# Kwoniella Rad60/SUMO-like domain: an antibody Fv, swap by swap

Target, the Rad60/SUMO-like domain-containing protein from Kwoniella: MSASDSDSEPELLIEIQPTDGKAQMPFKVLPTTKFSKIFTAYEDRLNVDKGSYKYMYNGARIHRDGDSTPKMSEFKIGRQYVVEANLEQLGG

Starting design, an antibody Fv with heavy chain (HC) and light chain (LC), each numbered straight through from its first residue: VH: EVQLVESGAEVKKPGSSVKVSCKASGGSISSYAFSWVRQAPGQGLEWMGGILPISGTTNYAQKFQGRVTITADRSTSTVYMELSGLRSEDTAVYYCARDNNPFSYISFDLWGRGTLVTVSS VL: QSVLTQPPSASGTPGQRVTISCSGSSSILNISIFYWYQQLPGTAPKLLIYRNDERPSGVPDRFSGSKSGTSASLAISGLRSEDEADYYCATWDDSLFAVVFGGGTKLTVL

Co-folded model of the target and the binder:
Amino acid sequence: MSASDSDSEPELLIEIQPTDGKAQMPFKVLPTTKFSKIFTAYEDRLNVDKGSYKYMYNGARIHRDGDSTPKMSEFKIGRQYVVEANLEQLGG
Amino acid sequence: EVQLVESGAEVKKPGSSVKVSCKASGGSISSYAFSWVRQAPGQGLEWMGGILPISGTTNYAQKFQGRVTITADRSTSTVYMELSGLRSEDTAVYYCARDNNPFSYISFDLWGRGTLVTVSS
Amino acid sequence: QSVLTQPPSASGTPGQRVTISCSGSSSILNISIFYWYQQLPGTAPKLLIYRNDERPSGVPDRFSGSKSGTSASLAISGLRSEDEADYYCATWDDSLFAVVFGGGTKLTVL
């Protein structure tokens, strides 16, 4: 599976890979797209409650409700990245 | 102020097609997702399909698969819905609707005023 | 029939609290995230509640949403005459890969 950097696209790919056996899901995003929107869409598609997952990239947490973007994390256009979704038990 | 401006009302013959436009004022449509929702007279809301302009991905309700085409033109900030093979039961108000999340089709935070399409013999 | 079932009508008097239910079909077990739309007579729908219990800017806090399992409820406290409208619940149905709406509830303010 090759990276998409050879396609000259202004977008990049982020795959959400859960560790709990649920479906993994690719997203084609702009570098300025907030991670919170990606995570919200992932959770909505799976019909899981807000706060069900802790999101990790290279051992560092990407906060679900933050303002961070792939650009701020230095993700490059035309590349593919994997963000791990770890199931998190939250009292509510 | 951001608005969704739909094209005007249309009267159509059975078997023909209609193409309704939805121009988003005030910005790029790539930051949003768009859907078309119709409402027959005296009836409830019915989702027809949607488009994610960031990727060009479309998704259609099974009922309309093969008859509906949704497209987006980023250069004019306009989303279109074309419905073919019109029948009298397609008489409805057709709404375009926007989702603030560019990957989602359901949290419609902005709606057009609707376009009445009347299908009559 | 609709995946989401709503009562066709509801009523109340000014100042009362009313609730409108939205019940998912028992055959659809993965419905958990609900949205609510208000449609005033002769107008387009307006987003009232998203993702079960969140309100868009400009929606007063007397409107609230909740869910229990595959069912959702919209509550309107301090009912006002301008709340007279049709109310629709909605969800994403992953088995249909589609947005589904409830049949709508006509709220009358007496």
């Amino acid at each position: 599976m090759s990276a998409s950097d050879s396609d000259s696209e202004p977008e990049l790919l982020i795959e959400i890979q859960p560790t709990d056996g649920k479906a993994q899901m690719p997203f084609k995003v702009l570098p300025t797209t907030k991670f919170s929107k990606i995570f919200t869409a992932y959770e909505d598609r799976l019909n899981v409650d807000k706060g069900s997952y802790k999101y990790m990239y290279n051992g560092a947490r990407i906060h679900r409700d933050g303002d961070s973007t792939p650009k701020m994390s230095e993700f490059k256009i035309g590349r593919q990245y994997v963000v791990e979704a770890n199931l998190e038990q939250l009292g509510g | 102020e951001v608005q969704l401006v739909e094209s005007g009302a249309e009267v159509k013959k059975p078997g023909s097609s209609v193409k309704v436009s939805c121009k988003a004022s005030g910005g790029s449509i790539s930051s949003y997702a768009f859907s078309w929702v119709r409402q027959a007279p005296g009836q409830g809301l019915e989702w027809m399909g949607g488009i994610l302009p960031i990727s060009g991905t479309t998704n259609y309700a099974q009922k309309f698969q093969g008859r509906v085409t949704i497209t987006a033109d980023r250069s004019t900030s306009t989303v279109y819905m074309e419905l073919s093979g019109l029948r009298s039961e397609d008489t409805a108000v057709y709404y375009c609707a926007r989702d603030n999340n560019p990957f989602s089709y359901i949290s419609f935070d902005l709606w057009g005023r609707g376009t009445l399409v009347t299908v009559s013999s | 029939q609709s995946v989401l079932t709503q009562p066709p009508s509801a009523s109340g008097t000014p100042g009362q609290r009313v609730t409108i239910s939205c019940s998912g079909s028992s055959s659809i077990l993965n419905i958990s995230i609900f949205y609510w739309y208000q449609q005033l007579p002769g107008t387009a729908p307006k987003l009232l509640i998203y993702r079960n219990d969140e309100r868009p800017s400009g929606v007063p806090d007397r409107f609230s949403g909740s869910k229990s399992g595959t069912s959702a409820s919209l509550a309107i406290s301090g009912l006002r005459s301008e709340d007279e409208a049709d109310y629709y619940c909605a969800t994403w149905d992953d088995s249909l890969f589609a947005v589904v709406f409830g049949g709508g509830t006509k709220l009358t303010v007496l």

Every structure and every outcome below is computed by a structure prediction model, not measured, and real binding may differ.

## LC I31R + LC R51K

Q: In the starting design, one swap puts a long, positively charged side chain at LC 31 in CDR-L1, and the other trades one positive residue for another at LC 51 in CDR-L2. Does the pair help?

A: No, the variant is a poorer predicted binder, and the starting design remains the best design so far. I31 only brushes the target's N47, while R51 packs against the target's T40 and sits near R64, which is also positive. R51K keeps that like charge. The model gives no reliable placement for the new side chains, so the contacts don't explain the drop.

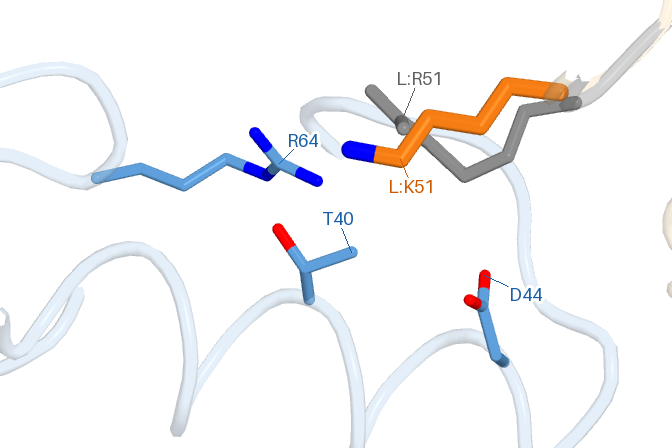
LC R51K laid onto the earlier design's pose, with the old side chain gray, the new one orange and the target's T40, D44 and R64 blue. In every panel, a dashed line is a polar contact in that particular model; the discussion ignores those that don't recur across predictions.

## HC I54G + HC S55L

Q: Two neighbors in CDR-H2 change in opposite ways: I54 loses its greasy side chain, and small, polar S55 gains one. Is that a fair exchange?

A: It is not: predicted binding is weaker, and the best design so far stays as it was. I54 packs on the target's V29 and L30, and S55 packs on its K28. The variant's own contacts can't be read with confidence. One likely factor is that G54 has no side chain to cover the hydrophobic V29 and L30, though S55L may share the blame.

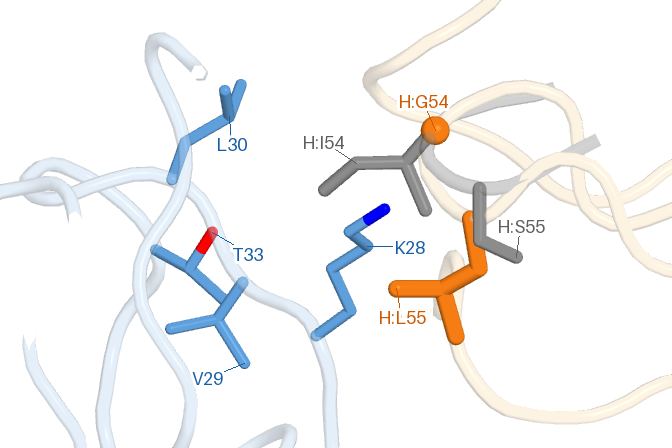
HC I54G and HC S55L laid onto the earlier design's pose, with the target's K28, V29, L30 and T33.

## HC N100M + LC I33D

Q: At HC 100 in CDR-H3, a polar residue becomes a long hydrophobic one. At LC 33 in CDR-L1, a hydrophobic residue becomes an acid. How does the best design so far take this?

A: The variant is a poorer predicted binder and is not carried forward. N100 makes a hydrogen bond from its backbone to the target's K37, and I33 lightly touches the target's D44, N47 and V48. No dependable set of new contacts emerges. A negative D33 close to the target's negative D44 could be unfavorable, but the two swaps are not separated.

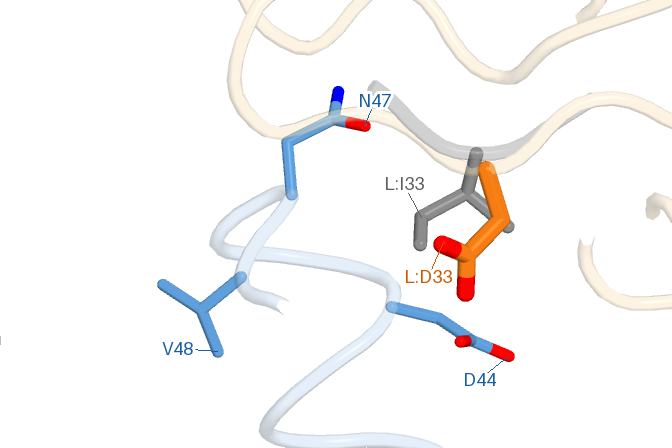
LC I33D laid onto the earlier design's pose, with the target's D44, N47 and V48.

## HC I54G + LC I33G

Q: Here two isoleucines, one in CDR-H2 and one in CDR-L1, both shrink to glycine. Can the best design so far spare them?

A: Apparently not, since predicted binding is weaker and the design is left unchanged. I54 covers the target's V29 and L30, and I33 has light contact with D44, N47 and V48. The variant's pose is too uncertain to show what replaces them. Losing two hydrophobic side chains is a plausible cause, with no way to say which matters more.

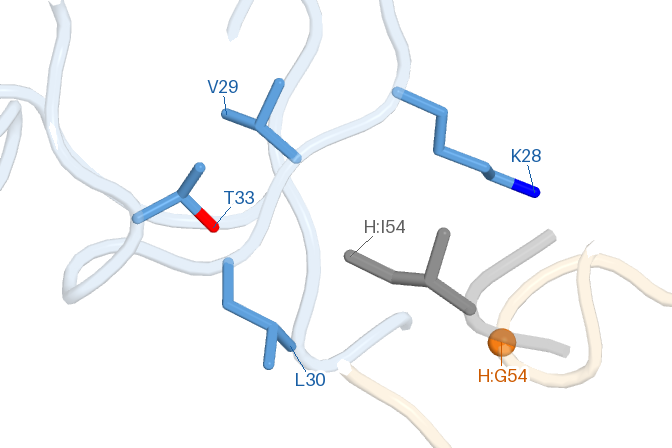
HC I54G laid onto the earlier design's pose, with the target's K28, V29, L30 and T33.

## HC N100D + LC D94S

Q: One swap adds a negative charge at HC 100 in CDR-H3, and the other removes one at LC 94 in CDR-L3. What does this rearrangement of charge do?

A: The variant is a far better predicted binder and becomes the best design so far. D100 keeps the backbone hydrogen bond to the target's K37. D94 barely met the target's R45, whereas the side chain of S94 hydrogen-bonds to R45's backbone. Elsewhere, the backbone of HC F103 gains a hydrogen bond to R45, HC S104 gains one to D44, and LC S32 now packs on V48. These added contacts fit the large gain, but it can't be divided between the swaps.

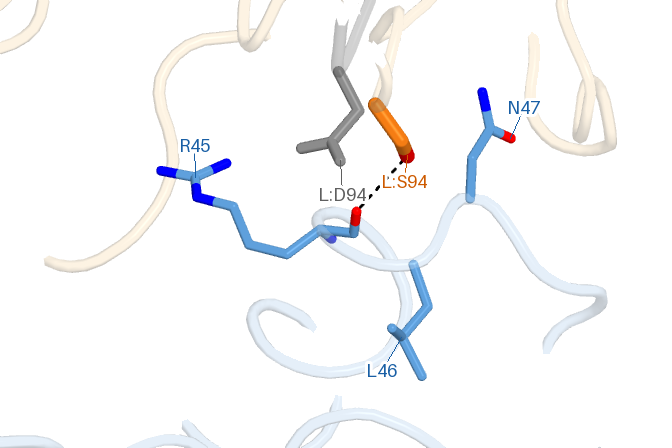
LC D94S, with the target's R45, L46 and N47.

## LC W92F

Q: A single swap in CDR-L3 replaces one aromatic side chain with a smaller one that has no polar group. Does the best design so far lose by it?

A: It gains: the variant is a better predicted binder and is carried forward. W92 packs on the target's R45, hydrogen-bonds through its side chain to R45's backbone, and through its own backbone to N47. F92 gives up only the side-chain hydrogen bond. Meanwhile, LC S94 gains a hydrogen bond to the backbone of the target's L46. The smaller aromatic ring seems enough for R45, and the lost bond looks dispensable.

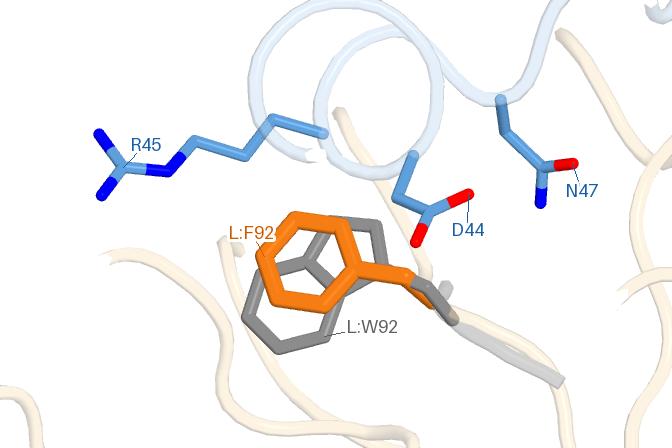
LC W92F, with the target's D44, R45 and N47.

## HC F103W + LC I33N

Q: F103 in CDR-H3 grows into a larger aromatic residue, while I33 in CDR-L1 turns polar. Is there more to be had at these positions?

A: Predicted binding is about the same, so the best design so far keeps F103 and I33. W103 still packs on the target's F27, V29, T33 and I38, loses A41, and adds a side-chain hydrogen bond to the backbone of K28. N33 keeps the backbone hydrogen bond to N47 and adds side-chain bonds to N47 and to V48's backbone. Against that, HC I54 loses V29 and LC R51 loses T40. Gains and losses may roughly cancel.

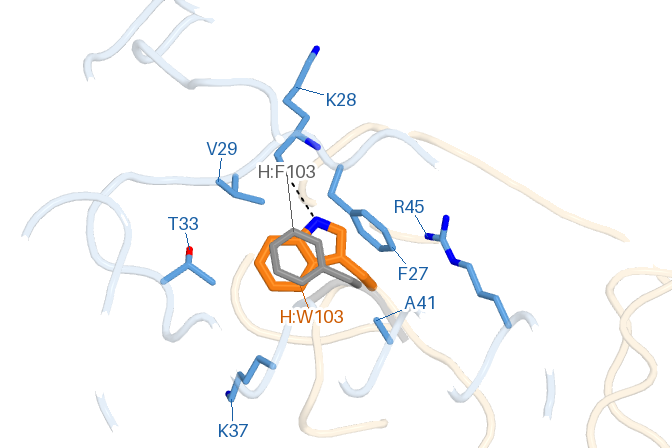
HC F103W, with the target's F27, K28, V29, T33, K37, A41 and R45.

## LC Y35F + LC F92S

Q: Y35 in CDR-L1 loses its hydroxyl, and F92 in CDR-L3 gives way to a small polar residue. Can the best design so far do without both groups?

A: Yes, the variant is a better predicted binder and takes over as the best design so far. Y35 had a hydrogen bond to the target's D44, which F35 scarcely touches. S92 no longer packs on R45, but its side chain hydrogen-bonds to D44's backbone, and its backbone bond to N47 remains. HC S104 now packs on A41. Other contacts disappear, including LC R51's salt bridge with E43 and the backbone bond from HC F103 to R45. The tally of contacts doesn't clearly explain the gain.

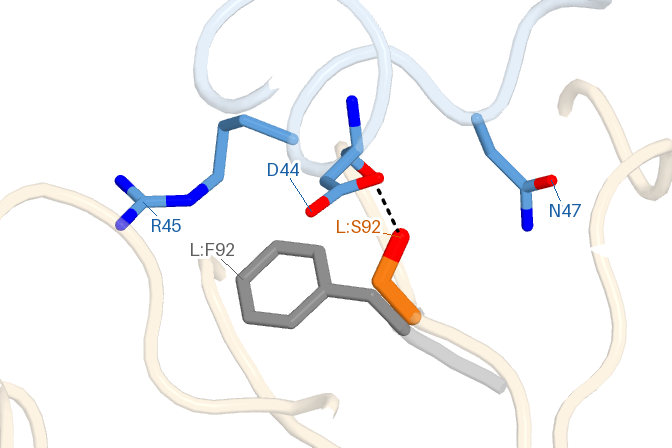
LC F92S, with the target's D44, R45 and N47.

## HC N101D

Q: In CDR-H3, N101 becomes an acid of almost the same size. With the target's positive K37 nearby, does the new charge pay off?

A: It does not: this is a far poorer predicted binder, and N101 stays. The side chain of N101 both packs on K37 and hydrogen-bonds to its backbone. D101 keeps the packing but loses the hydrogen bond, even as HC I54 regains V29. Because this swap stands alone, the drop belongs to it, and the missing hydrogen bond is the likeliest visible reason.

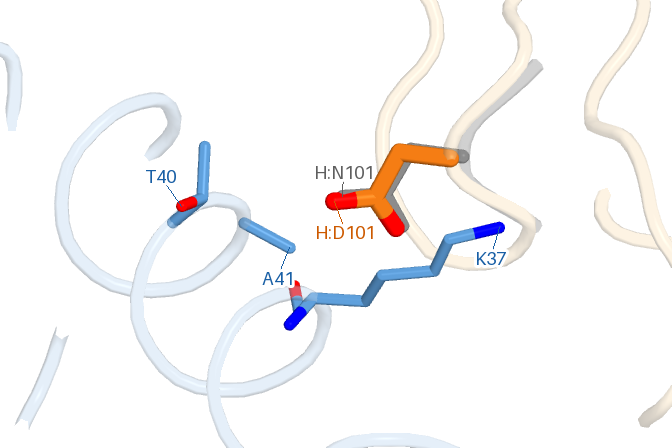
HC N101D, with the target's K37, T40 and A41.

## HC D100Y + LC F97L

Q: D100 in CDR-H3 trades its charge for a bulky aromatic ring, and F97 in CDR-L3 trades its ring for a smaller hydrophobic side chain. Does the best design so far improve?

A: No, predicted binding is weaker, and neither swap is kept. Y100 packs on the target's K37 but loses the backbone hydrogen bond that D100 makes there. L97 still packs on R45, as F97 does, and HC S30 picks up a hydrogen bond to D7. The lost bond to K37 may account for the drop, although F97L can't be ruled out.

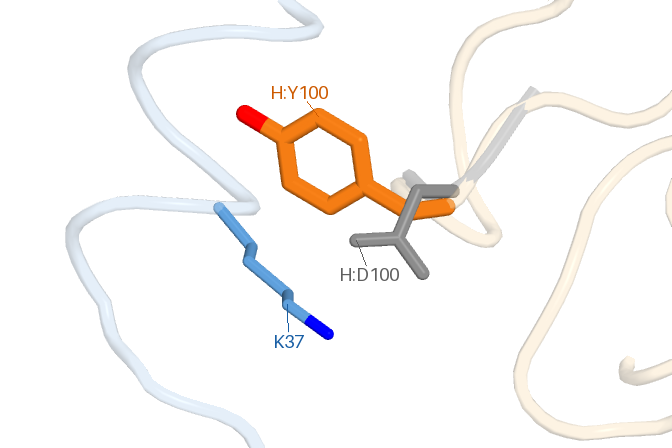
HC D100Y, with the target's K37.

## HC N101M + LC S32H

Q: N101 in CDR-H3 becomes long and hydrophobic, and S32 in CDR-L1 becomes a larger ring. Is there room for either?

A: The variant is a far poorer predicted binder, and the best design so far is unchanged. N101 packs on K37 and hydrogen-bonds to its backbone. S32 has a backbone hydrogen bond to N47, another bond to D49, and packing on V48. The model can't place the replacements reliably. Methionine's side chain can't readily replace asparagine's hydrogen bond, which may be part of the cause, but S32H is also in play.

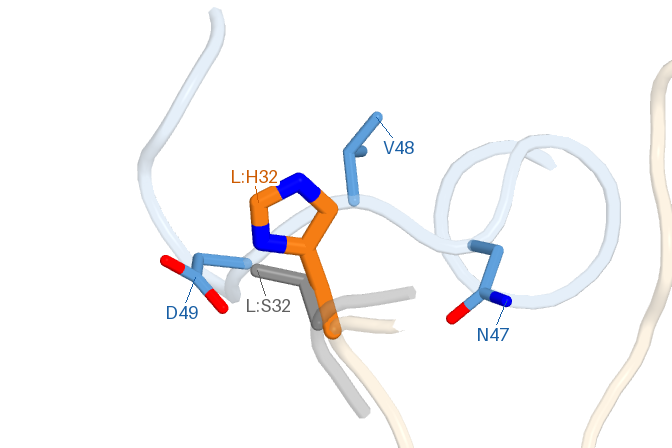
LC S32H, with the target's N47, V48 and D49.

## HC S104G + LC S92F

Q: S104 in CDR-H3 loses its side chain, while phenylalanine returns at LC 92 in CDR-L3. Is this a step back?

A: It is a step forward: the variant is a better predicted binder and becomes the best design so far. S104 packed on A41 and hydrogen-bonded to D44, but G104 has no lasting contact. F92 packs on R45 again and keeps the backbone bond to N47, at the cost of S92's bond to D44's backbone. HC D100 gains a salt bridge with K37, the backbone of HC F103 bonds to R45 again, and HC Y105 packs on R45. LC N30 loses its bond to N47. The new contacts around K37 and R45 may outweigh the losses.

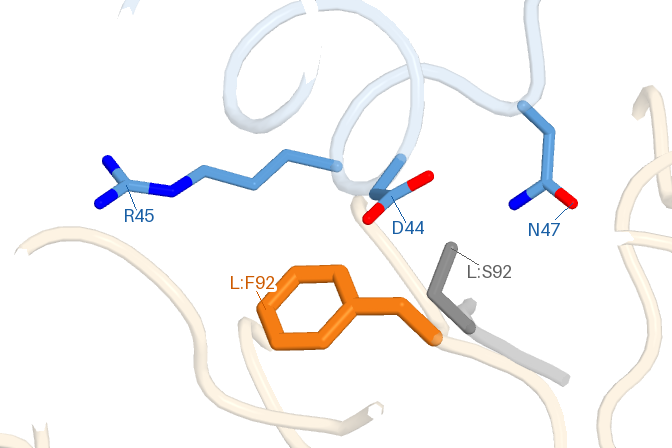
LC S92F, with the target's D44, R45 and N47.

## HC F103Q + LC F92D

Q: Two aromatic residues, one in each chain's third CDR, become polar or charged. Can hydrogen bonds or charge stand in for the rings?

A: The prediction says no: binding is expected to be far weaker, and both phenylalanines stay. F103 packs on F27, V29, T33 and I38, and F92 packs on R45. No trustworthy contacts appear for Q103 or D92. A polar Q103 probably suits that largely hydrophobic patch poorly, but the share due to F92D is unknown.

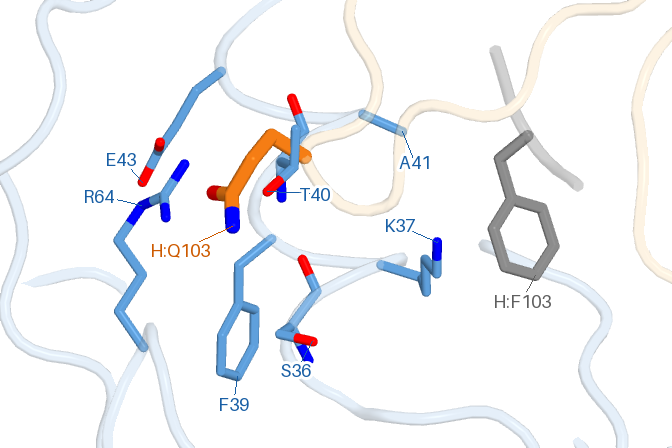
HC F103Q laid onto the earlier design's pose, with the target's S36, K37, F39, T40, A41, E43 and R64.

## HC D100G + HC F103L

Q: Within CDR-H3, D100 loses its side chain and F103 becomes a smaller, non-aromatic hydrophobic residue. How much does the best design so far depend on what they lose?

A: Little, it seems: predicted binding is essentially unchanged, and the existing design is kept. G100 retains the backbone hydrogen bond to K37 but not D100's salt bridge. L103 still packs on F27, V29 and I38, without T33, and keeps its backbone bond to R45. The surviving contacts may be the ones that count most here.

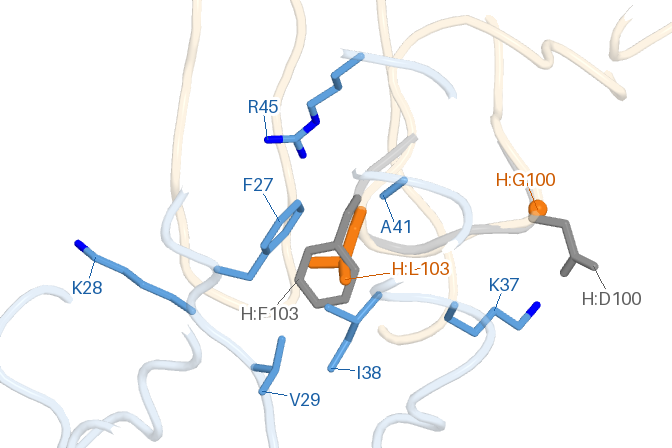
HC D100G and HC F103L, with the target's F27, K28, V29, K37, I38, A41 and R45.

## LC I31H + LC F92G

Q: I31 in CDR-L1 becomes a polar ring, and F92 in CDR-L3 is cut back to glycine. Does the light chain still hold its place?

A: Less well, as the variant is a far poorer predicted binder and is dropped. H31 touches N47 as lightly as I31 does. G92 keeps the backbone bond to N47 but loses the packing on R45. LC S32 and LC T91 each lose a hydrogen bond to N47, and HC I54 loses L30, while HC F103 gains A41. The drop fits this wider loss of contacts, though the swaps remain entangled.

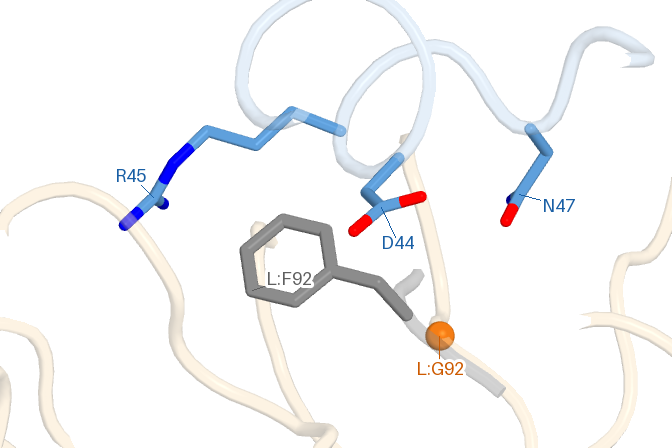
LC F92G, with the target's D44, R45 and N47.

## HC S55T + HC P102V

Q: S55 in CDR-H2 gains a methyl group, and P102 in CDR-H3 becomes valine. Are such modest changes harmless?

A: Not according to the model: this is a far poorer predicted binder, and the best design so far stands. T55 packs on K28 just as S55 does. V102, however, loses P102's packing on K37, and HC D100 loses its salt bridge there. HC F103 gains A41 and LC N30 regains N47. The weakened contact with K37 is the more visible suspect, but S55T is not cleared.

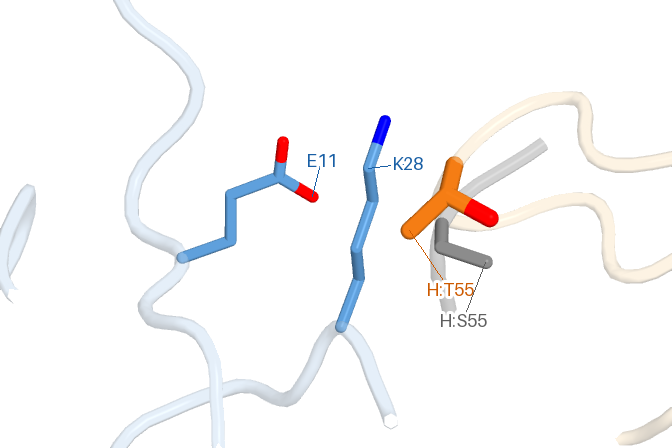
HC S55T, with the target's E11 and K28.

## The overall best design

The overall best is the design reached with HC S104G + LC S92F. It differs from the start by HC N100D, HC S104G, LC Y35F, LC W92F and LC D94S, and is a far better predicted binder than the starting design.

Final design: VH: EVQLVESGAEVKKPGSSVKVSCKASGGSISSYAFSWVRQAPGQGLEWMGGILPISGTTNYAQKFQGRVTITADRSTSTVYMELSGLRSEDTAVYYCARDDNPFGYISFDLWGRGTLVTVSS VL: QSVLTQPPSASGTPGQRVTISCSGSSSILNISIFFWYQQLPGTAPKLLIYRNDERPSGVPDRFSGSKSGTSASLAISGLRSEDEADYYCATFDSSLFAVVFGGGTKLTVL

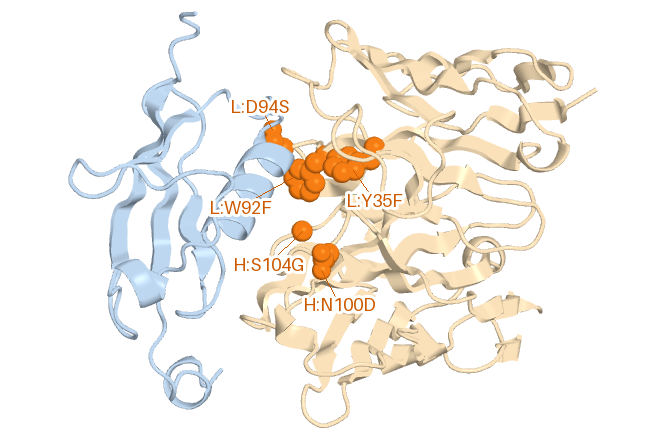
The whole final complex, with the target pale blue, the binder pale orange, and the side chains that differ from the start as orange spheres.

## What this target wants from a binder

The predictions favor a CDR-H3 that holds the target's K37 and covers its hydrophobic patch. HC 101 should stay asparagine: aspartate alone is far worse, and methionine fails in a pair. HC 100 does best where its backbone bond to K37 survives, as with aspartate or glycine; tyrosine loses it. HC 103 wants a hydrophobic side chain against F27, V29 and I38. Phenylalanine, tryptophan and leucine all appear workable, while glutamine looks risky. Keeping HC P102 is prudent.

In CDR-H2, I54 is worth keeping over V29 and L30, since both pairs containing glycine there do worse. On the light chain, phenylalanine at LC 92 suits R45 and beats tryptophan directly. Serine also appears in an improved variant, so packing there isn't an absolute need, but glycine and aspartate belong to far poorer pairs. LC 33 seems to accept isoleucine or asparagine near N47, with glycine and aspartate best avoided. Where swaps came together, these remain leads to test one at a time.